The starting design, an 88-residue minibinder with three helices, was modelled against an alkylhydroperoxidase AhpD family core domain-containing protein from an unclassified Pseudomonas.

Target: MRSSLDVHQASPGAIKAMQALEQAVNRLPLAPSLMLLVKLRVSQLNGCAGSVERYSQDACLQGESERRLYAVPVWRDSPLFDARERAALNWSESVTRITSTHAPDADYAWLCEYFSESERVDLTLLIATINSVNRLSVSLRR

Starting binder: SEEEIIEAMKWGIKSRREVLRKIEEAMKKSKDAEEVIKIAEKLLKENAKKFIKYAKEKGWNIFFQENAPERDKNAKKVIAKRIRKALS

Computed backbone of the complex, before any changes:
Amino acid sequence: MRSSLDVHQASPGAIKAMQALEQAVNRLPLAPSLMLLVKLRVSQLNGCAGSVERYSQDACLQGESERRLYAVPVWRDSPLFDARERAALNWSESVTRITSTHAPDADYAWLCEYFSESERVDLTLLIATINSVNRLSVSLRR
Amino acid sequence: SEEEIIEAMKWGIKSRREVLRKIEEAMKKSKDAEEVIKIAEKLLKENAKKFIKYAKEKGWNIFFQENAPERDKNAKKVIAKRIRKALS
């Protein structure tokens, strides 16, 4: 069964590098509350229940509103998120579903309205990293 | 499924709220910040074990890495800082 796999034993160097990348993106100069919303949304889209539970816990610790957390899955229909947060959430969906969206110019233009060049790179790195973590968890049934 | 995602969110929110409540109760009984921090770290560890057991029963895909202490590292730092500030 996939649940018996020990990825740390199978690929210790690569797993350690993945963990180091995750730690590095956690230190990016984006607001911690924004990064947690993004991590949560990406994890929801990928169906990673463990990540959803963990990032929900982390957001509560940061003082995030429970109302806002429950609204993240339907953020498009919620008035609880400001324009910068909405641009980040939209970009999170666009990049996560890149095989369908191709991250179109309209989504990137929206991001440009609220994020500097360096912030756009940082946000995209965060999204890509969390997708990688989610994909390992879901695909290897860990 | 959307139901599983909402359930995972509820678990995370409820469990963190319960841990924070118990820490507040501990601070009423002790003004020694390092003592309360040790209690908080034990509560975090117990809560993580409860979630892992629950997730296995539900058949949820969760990431089991030997670096579980590393994942709790940020929570421990934030909670310790809050306890020291509150009891200073």

The binder's first helix lay along target residues from Q44 to P73, its loop at positions 60 to 63 reached target S137, R141 and R142, and its third helix met target R54 and L61. Every structure and effect on binding described here was computed, not measured. Below, residues belong to the binder unless marked as the target's.

## Step 1: Positions 17 and 63

R17->K and F63->L came first. R17 had grazed target E66, while F63 lay against target S137 and made a backbone hydrogen bond with target R142. The variant ranked higher and became the current lead. K17 formed a salt bridge with target E66, and L63 packed against target V7, S137 and L140. Better charge pairing, a better hydrophobic fit or both may have helped.

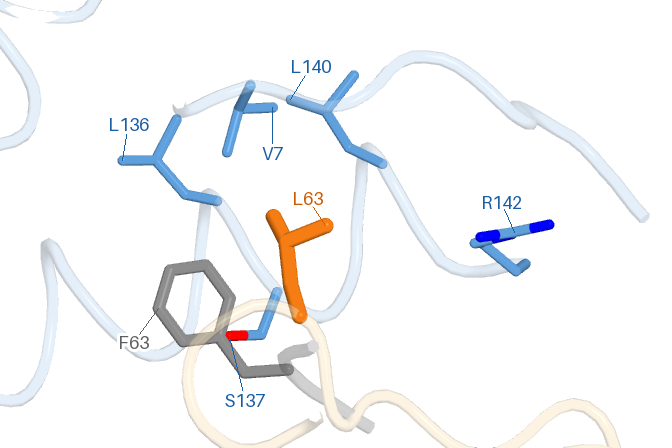
F63->L is shown near target V7, S137 and L140, with the old side chain gray, the new one orange and target residues blue. Each close-up shows one of several predicted models, with close polar atoms joined by dashes; the text follows the consensus of the predictions, so the two can differ.

## Step 2: Positions 12, 13, 51 and 82

G12->E, I13->N, F51->L and R82->D were combined. G12 had skimmed target E53, S56 and Q57, and I13 packed against target C60, E66, L69 and Y70. F51 touched target E53, and R82 hydrogen-bonded to target L61's backbone. Predicted affinity was far lower, and no reliable pose emerged. Crowding at position 12 or lost hydrophobic packing at 13 could explain this.

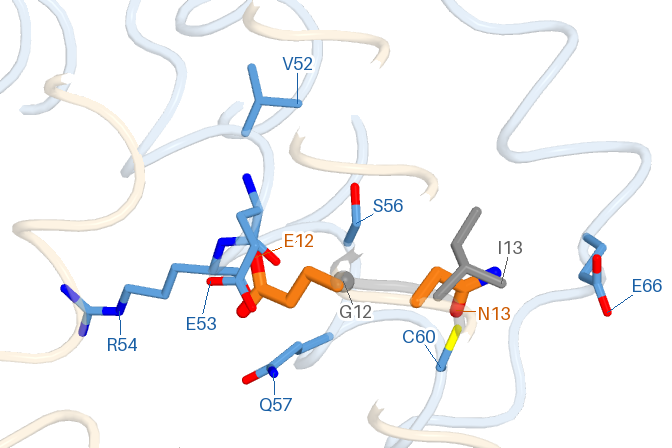
I13->N and G12->E are laid onto the earlier pose beside target E53, S56, Q57 and C60.

## Step 3: Positions 8, 16, 51 and 71

Next came A8->S, R16->M, F51->S and R71->Y. A8 had touched target A49 and V52, F51 target E53, and R16 target Q57, C60 and L61. R71 bonded to target E53 and Q57. The predicted effect was positive, and this became the current lead, retaining step 1's mutations.

S8 hydrogen-bonded to target A49's backbone, and S51 to target E53 and Q57. M16 kept arginine's packing partners without its charge, while Y71 lay against target R54 and hydrogen-bonded to target D58. Small hydroxyl groups at polar sites and an uncharged chain beside a leucine are plausible gains, but none was isolated.

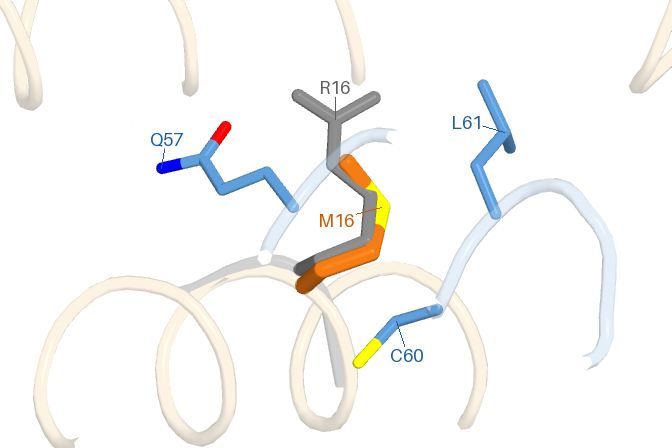
R16->M is shown with target Q57, C60 and L61.

## Step 4: Positions 5 and 78

I5->V and V78->I altered residues resting on target Q44, G47, A49 and V52, and on target L61 and Q62, respectively. The pair was predicted to be harmless but no improvement, so the lead stayed. Both kept their partners, suggesting room for small changes in size.

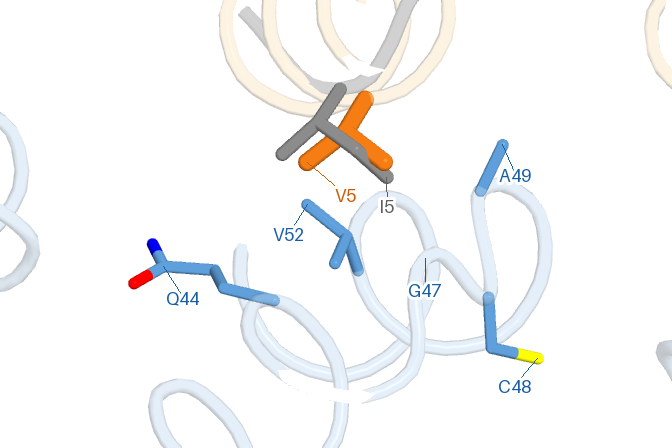
I5->V is shown with target Q44, G47, A49 and V52.

## Step 5: Positions 5 and 10

I5->V returned with K10->R, at a lysine that had leaned on target Y70. The ranking hardly moved. V5 kept most of isoleucine's contacts and R10 only brushed the tyrosine, so that contact probably mattered little.

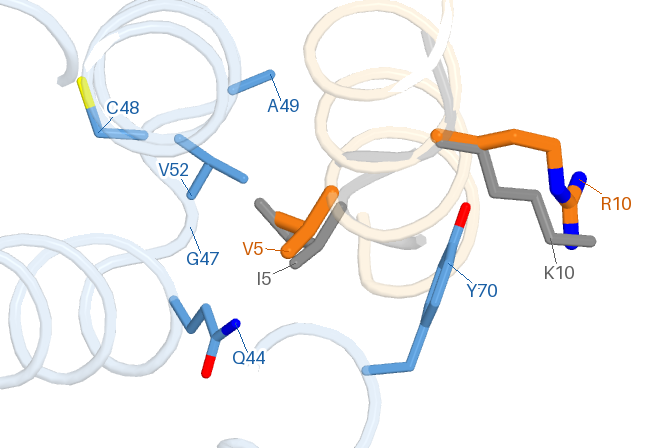
I5->V and K10->R are shown with target Q44, V52 and Y70.

## Step 6: Positions 5, 17, 64 and 71

I5->L accompanied K17->I, F64->L and Y71->I. The lead's I5 reached target V52, K17 paired with target E66, F64 touched target Q19 and V133, and Y71 met target R54 and D58. Predicted affinity was about the same. The salt bridge and tyrosine contacts vanished, while L64 packed against target I15, V133 and L136. Either the lost contacts were dispensable or new packing offset them.

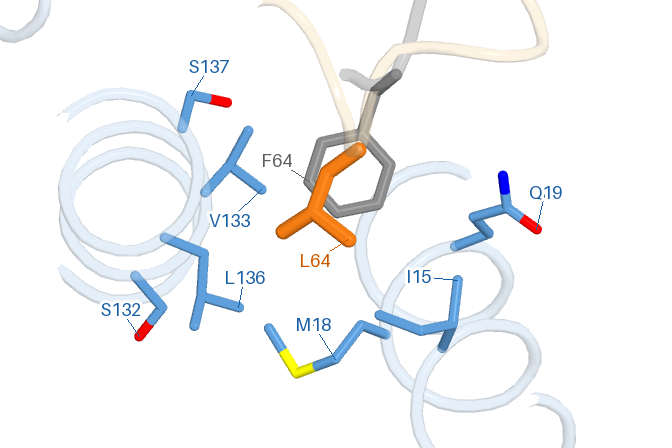
F64->L is shown with target I15, V133 and L136.

## Step 7: Positions 10, 51, 60 and 66

K10->R was tried with S51->A, W60->F and E66->N. Besides K10's tyrosine contact and S51's hydrogen bonds, this involved W60, lying on target A49 and E53. Binder E66 had no stable partner. The predicted effect was neutral. F60 touched target A49 and G50, and A51 could not make serine's bonds, which suggests they were not essential.

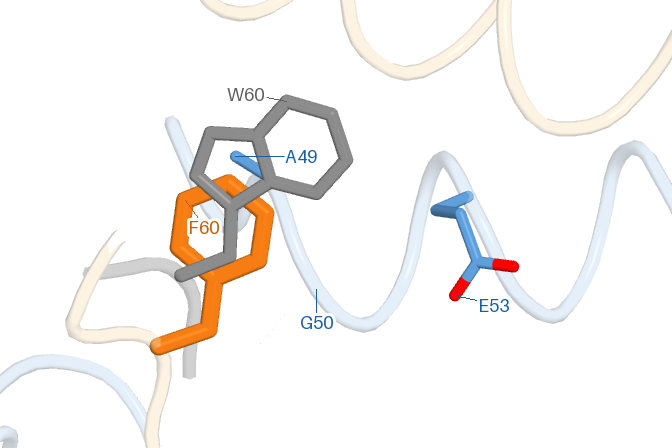
W60->F is shown with target A49, G50 and E53.

## Step 8: Positions 13, 16, 63 and 70

This step made I13->F, M16->Y, L63->S and E70->Y. I13 and M16 had flanked target C60, L63 sat among target V7, L136, S137 and R142, and E70 paired with target R27. The variant ranked lower and was dropped. F13 lost target Y70, Y16 kept methionine's partners, S63 scarcely reached the target, and the salt bridge disappeared. Losing leucine's packing was one likely cost.

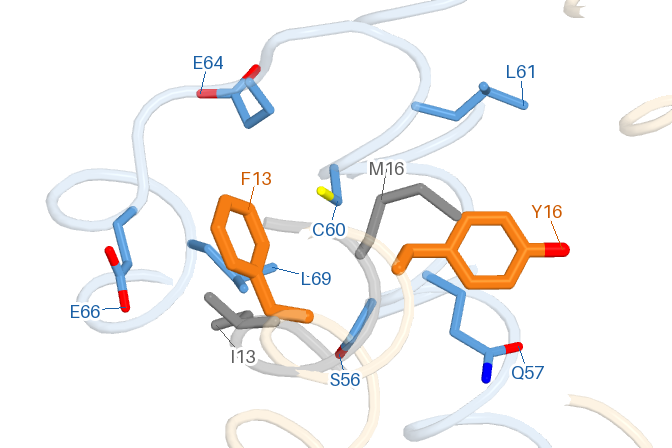
I13->F and M16->Y are shown with target Q57, C60, L61 and L69.

## Step 9: Positions 4, 13, 63 and 66

E4->S, I13->P, L63->H and E66->D changed a contact with target A49, the hydrophobic contacts of I13 and L63, and an unengaged loop residue. The predicted effect was strongly negative. The pose shifted, P13 only grazed target E66 and Y70, and H63 found no lasting partner. Proline may also have distorted the helix, since it lacks a backbone hydrogen-bond donor.

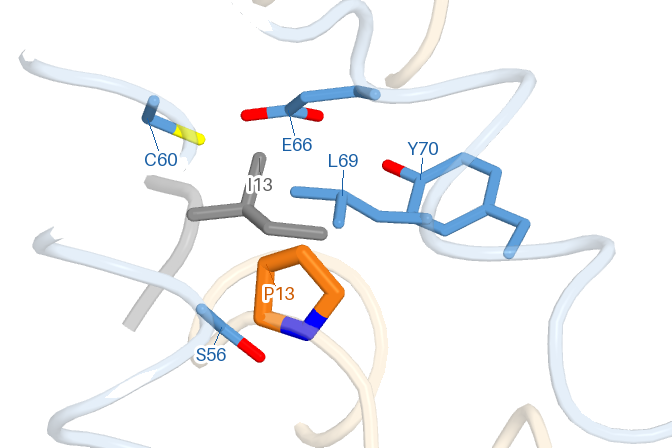
I13->P is shown with target C60, E66, L69 and Y70.

## Step 10: Positions 10, 62, 67 and 75

K10->R joined I62->S, N67->R and A75->S. I62 and N67 had bonded through their backbones to target R142 and Q19, respectively, and A75 skimmed target L61. The variant ranked level with the lead. R67 lost its bond, but S62 kept its own, as expected of an interaction needing no particular side chain.

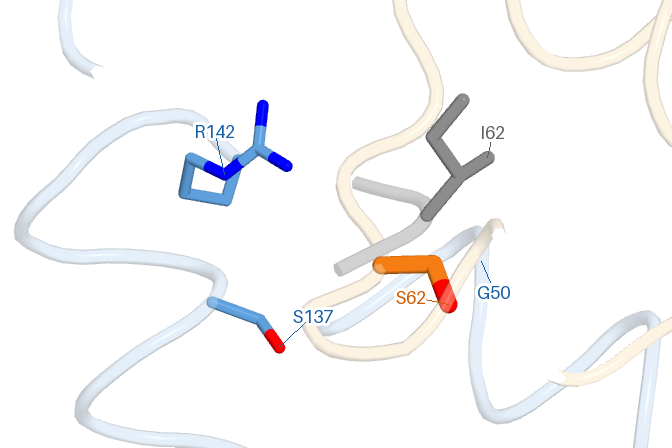
I62->S is shown with target G50, S137 and R142.

## Step 11: Positions 62 and 74

I62->S was paired with N74->E, at a residue without steady target contact. Predicted affinity was essentially unchanged. This time S62 touched target G50 instead of bonding to target R142, and E74 stayed unengaged. The isoleucine side chain apparently contributed little.

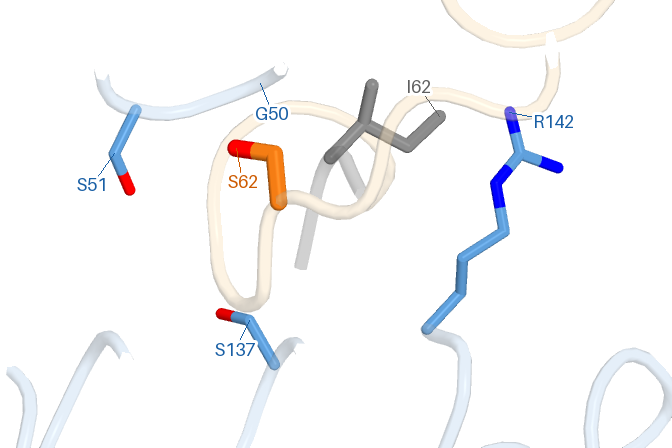
I62->S is shown with target G50, S51 and R142.

## Step 12: Positions 65 and 78

Q65->R and V78->I changed residues resting on target R54 and on target L61 and Q62, respectively. They were predicted to be harmless, without benefit. R65 gained a salt bridge to target E53, but E70's bridge to target R27 was lost, perhaps cancelling it.

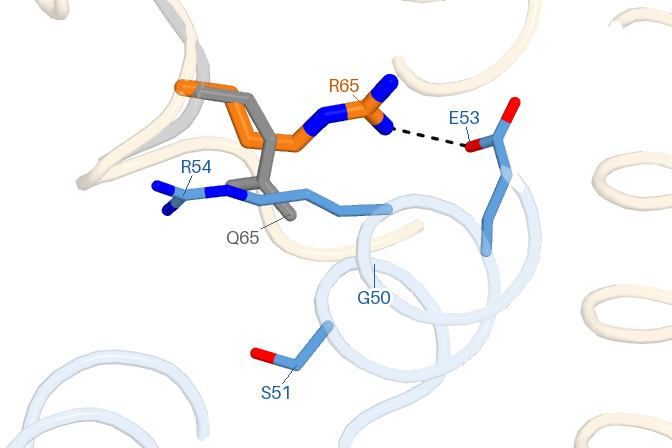
Q65->R is shown with target E53 and R54.

## Step 13: Positions 65 and 67

Q65->E and N67->S replaced the loop residues touching target R54 and Q19. The ranking held steady. Neither newcomer kept a stable contact, suggesting that this stretch contributed little.

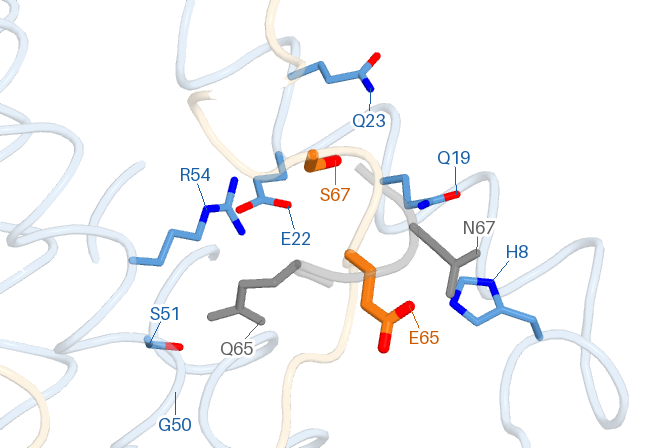
Q65->E and N67->S are shown with target Q19 and R54.

## Step 14: Positions 5 and 9

I5->V was combined with M9->A, at a methionine spanning target V52 and Y70. The predicted effect was negligible. V5 kept isoleucine's partners, while A9 only brushed target V52 and S56, so a long side chain seemed unnecessary there.

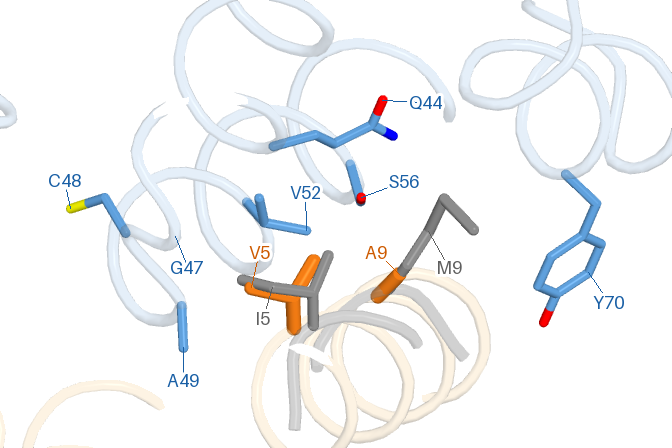
I5->V and M9->A are shown with target A49, V52 and Y70.

## Step 15: Positions 8 and 75

S8->N and A75->N enlarged the serine bonded to target A49's backbone and the alanine near target L61. The pair was predicted to be harmful. N75 packed against the leucine, while N8 lost the hydrogen bond and its contact with target E53. Position 8 may have been too tight for asparagine.

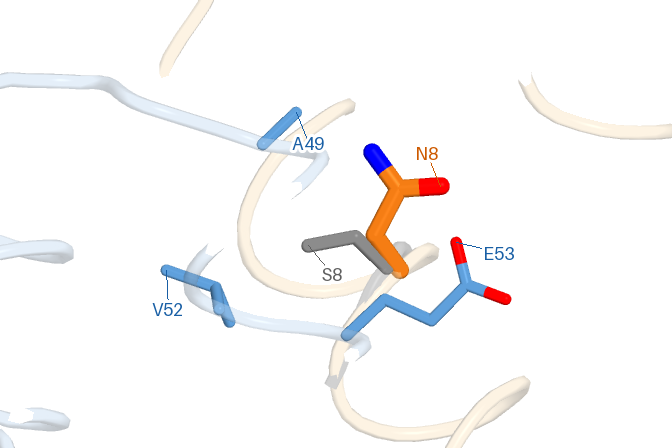
S8->N is shown with target A49, V52 and E53.

## Step 16: Positions 9, 13, 67 and 82

M9->G, I13->R, N67->D and R82->L altered the packing around target Y70 and the hydrogen bonds to target Q19 and L61. Predicted affinity was lower. R13 formed a salt bridge with target E66 and a hydrogen bond to target Y70, but G9 and L82 made only glancing contact. A charge on a largely hydrophobic patch, or glycine loosening the helix, may have outweighed the new bonds.

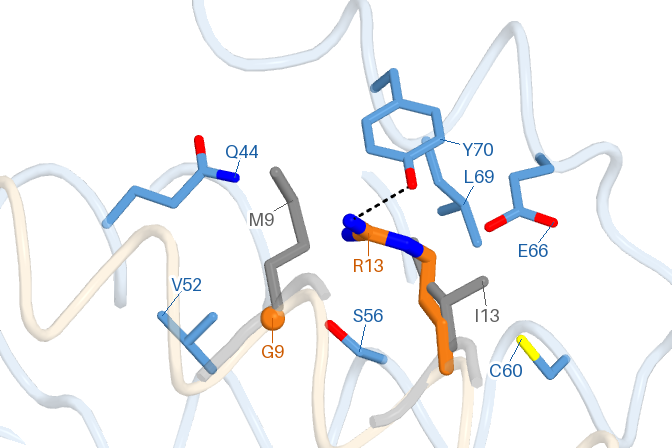
I13->R and M9->G are shown with target V52, E66 and Y70.

## Step 17: Positions 67 and 75

N67->H and A75->R changed the residue bonded to target Q19 and the alanine skimming target L61. The variant ranked alongside the lead. H67 kept the backbone bond, and R75 bonded to target Q57 and D58, although N47 lost its bond to target Q57. The added polar contacts brought no net predicted gain.

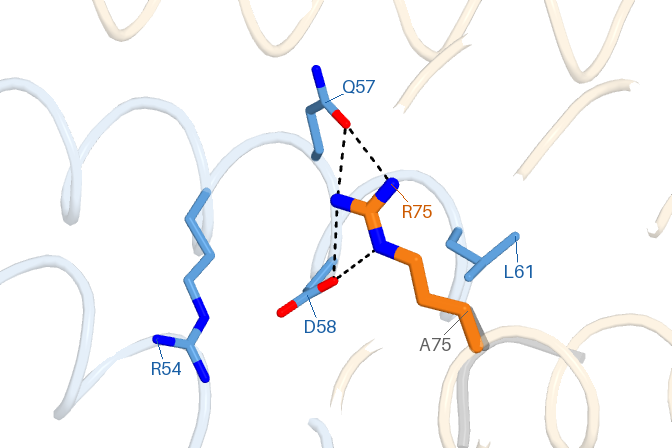
A75->R is shown with target Q57, D58 and L61.

## Step 18: Positions 10 and 48

K10->P and A48->I replaced the lysine on target Y70 and an alanine with no steady target contact. The predicted effect was negative. P10 still touched the tyrosine and I48 stayed unengaged, so their contacts offered no explanation. Either mutation may have strained the binder's fold.

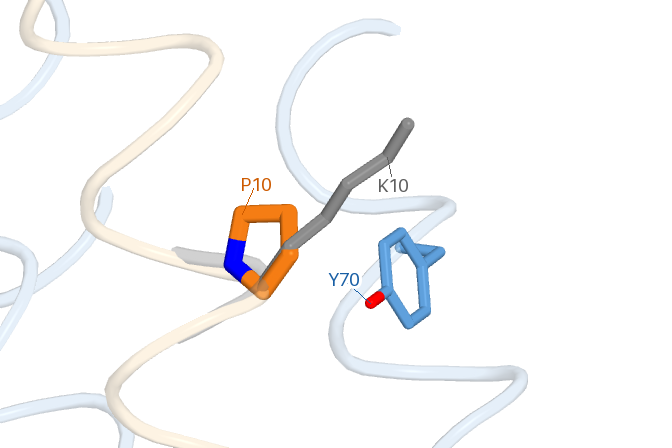
K10->P is shown with target Y70.

## Step 19: Positions 9, 13, 62 and 78

M9->Y, I13->H, I62->E and V78->Y changed both hydrophobic residues on target Y70, the loop residue bonded to target R142, and the valine on target L61 and Q62. This variant ranked far lower. Y9 made new contacts, including target L40, but H13 lost target L69 and E62 lost the backbone bond. Bulky rings may have disturbed the fit.

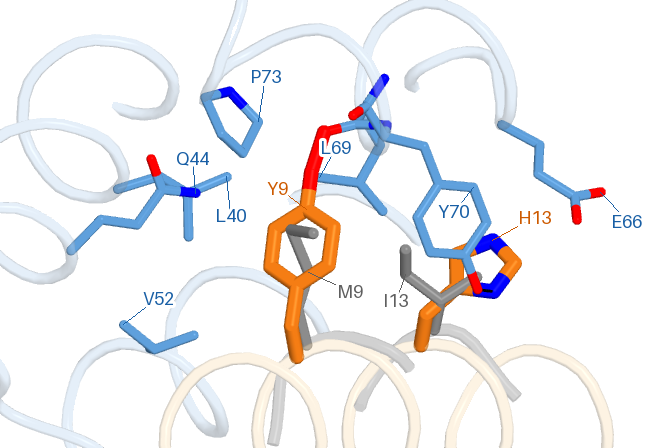
M9->Y and I13->H are shown with target L40, V52, L69 and Y70.

## The resulting design

The step 3 design, carrying A8->S, R16->M, R17->K, F51->S, F63->L and R71->Y, was the best overall. It ranked far higher than the start, with a confidently predicted interface.

Final binder: SEEEIIESMKWGIKSMKEVLRKIEEAMKKSKDAEEVIKIAEKLLKENAKKSIKYAKEKGWNILFQENAPEYDKNAKKVIAKRIRKALS

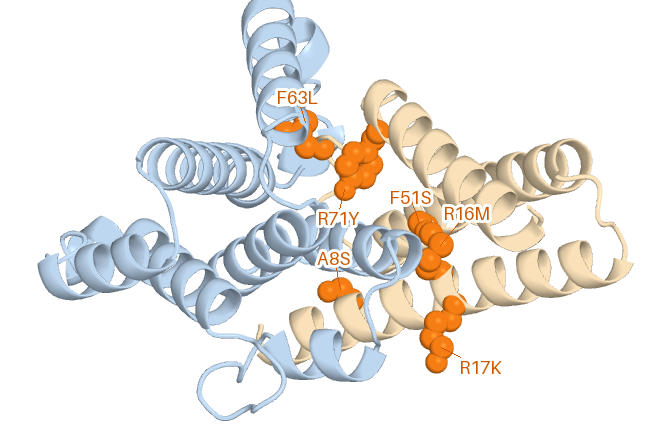
The whole complex is shown with the target pale blue, the binder pale orange and side chains that differ from the start as orange spheres.

## What this target wants

The predictions favor two hydrophobic anchors: isoleucine at binder position 13, against target C60, L69 and Y70, and leucine at 63, among target V7, L136 and S137. Every variant replacing I13 or L63 ranked lower, though each carried other mutations too.

Around these, they favor a small residue such as serine at 8, methionine at 16 beside target L61, and aliphatic side chains at 5 and 78. R82, bonded to target L61's backbone, is worth keeping, since it was replaced only in lower-ranked variants. Positions 17, 51, 60, 64, 65, 67 and 71 tolerated substitution, and extra salt bridges brought no dependable predicted gain.

The predictions argue against proline in the first helix, polar or charged replacements at either anchor, and bulky rings at 9 and 13.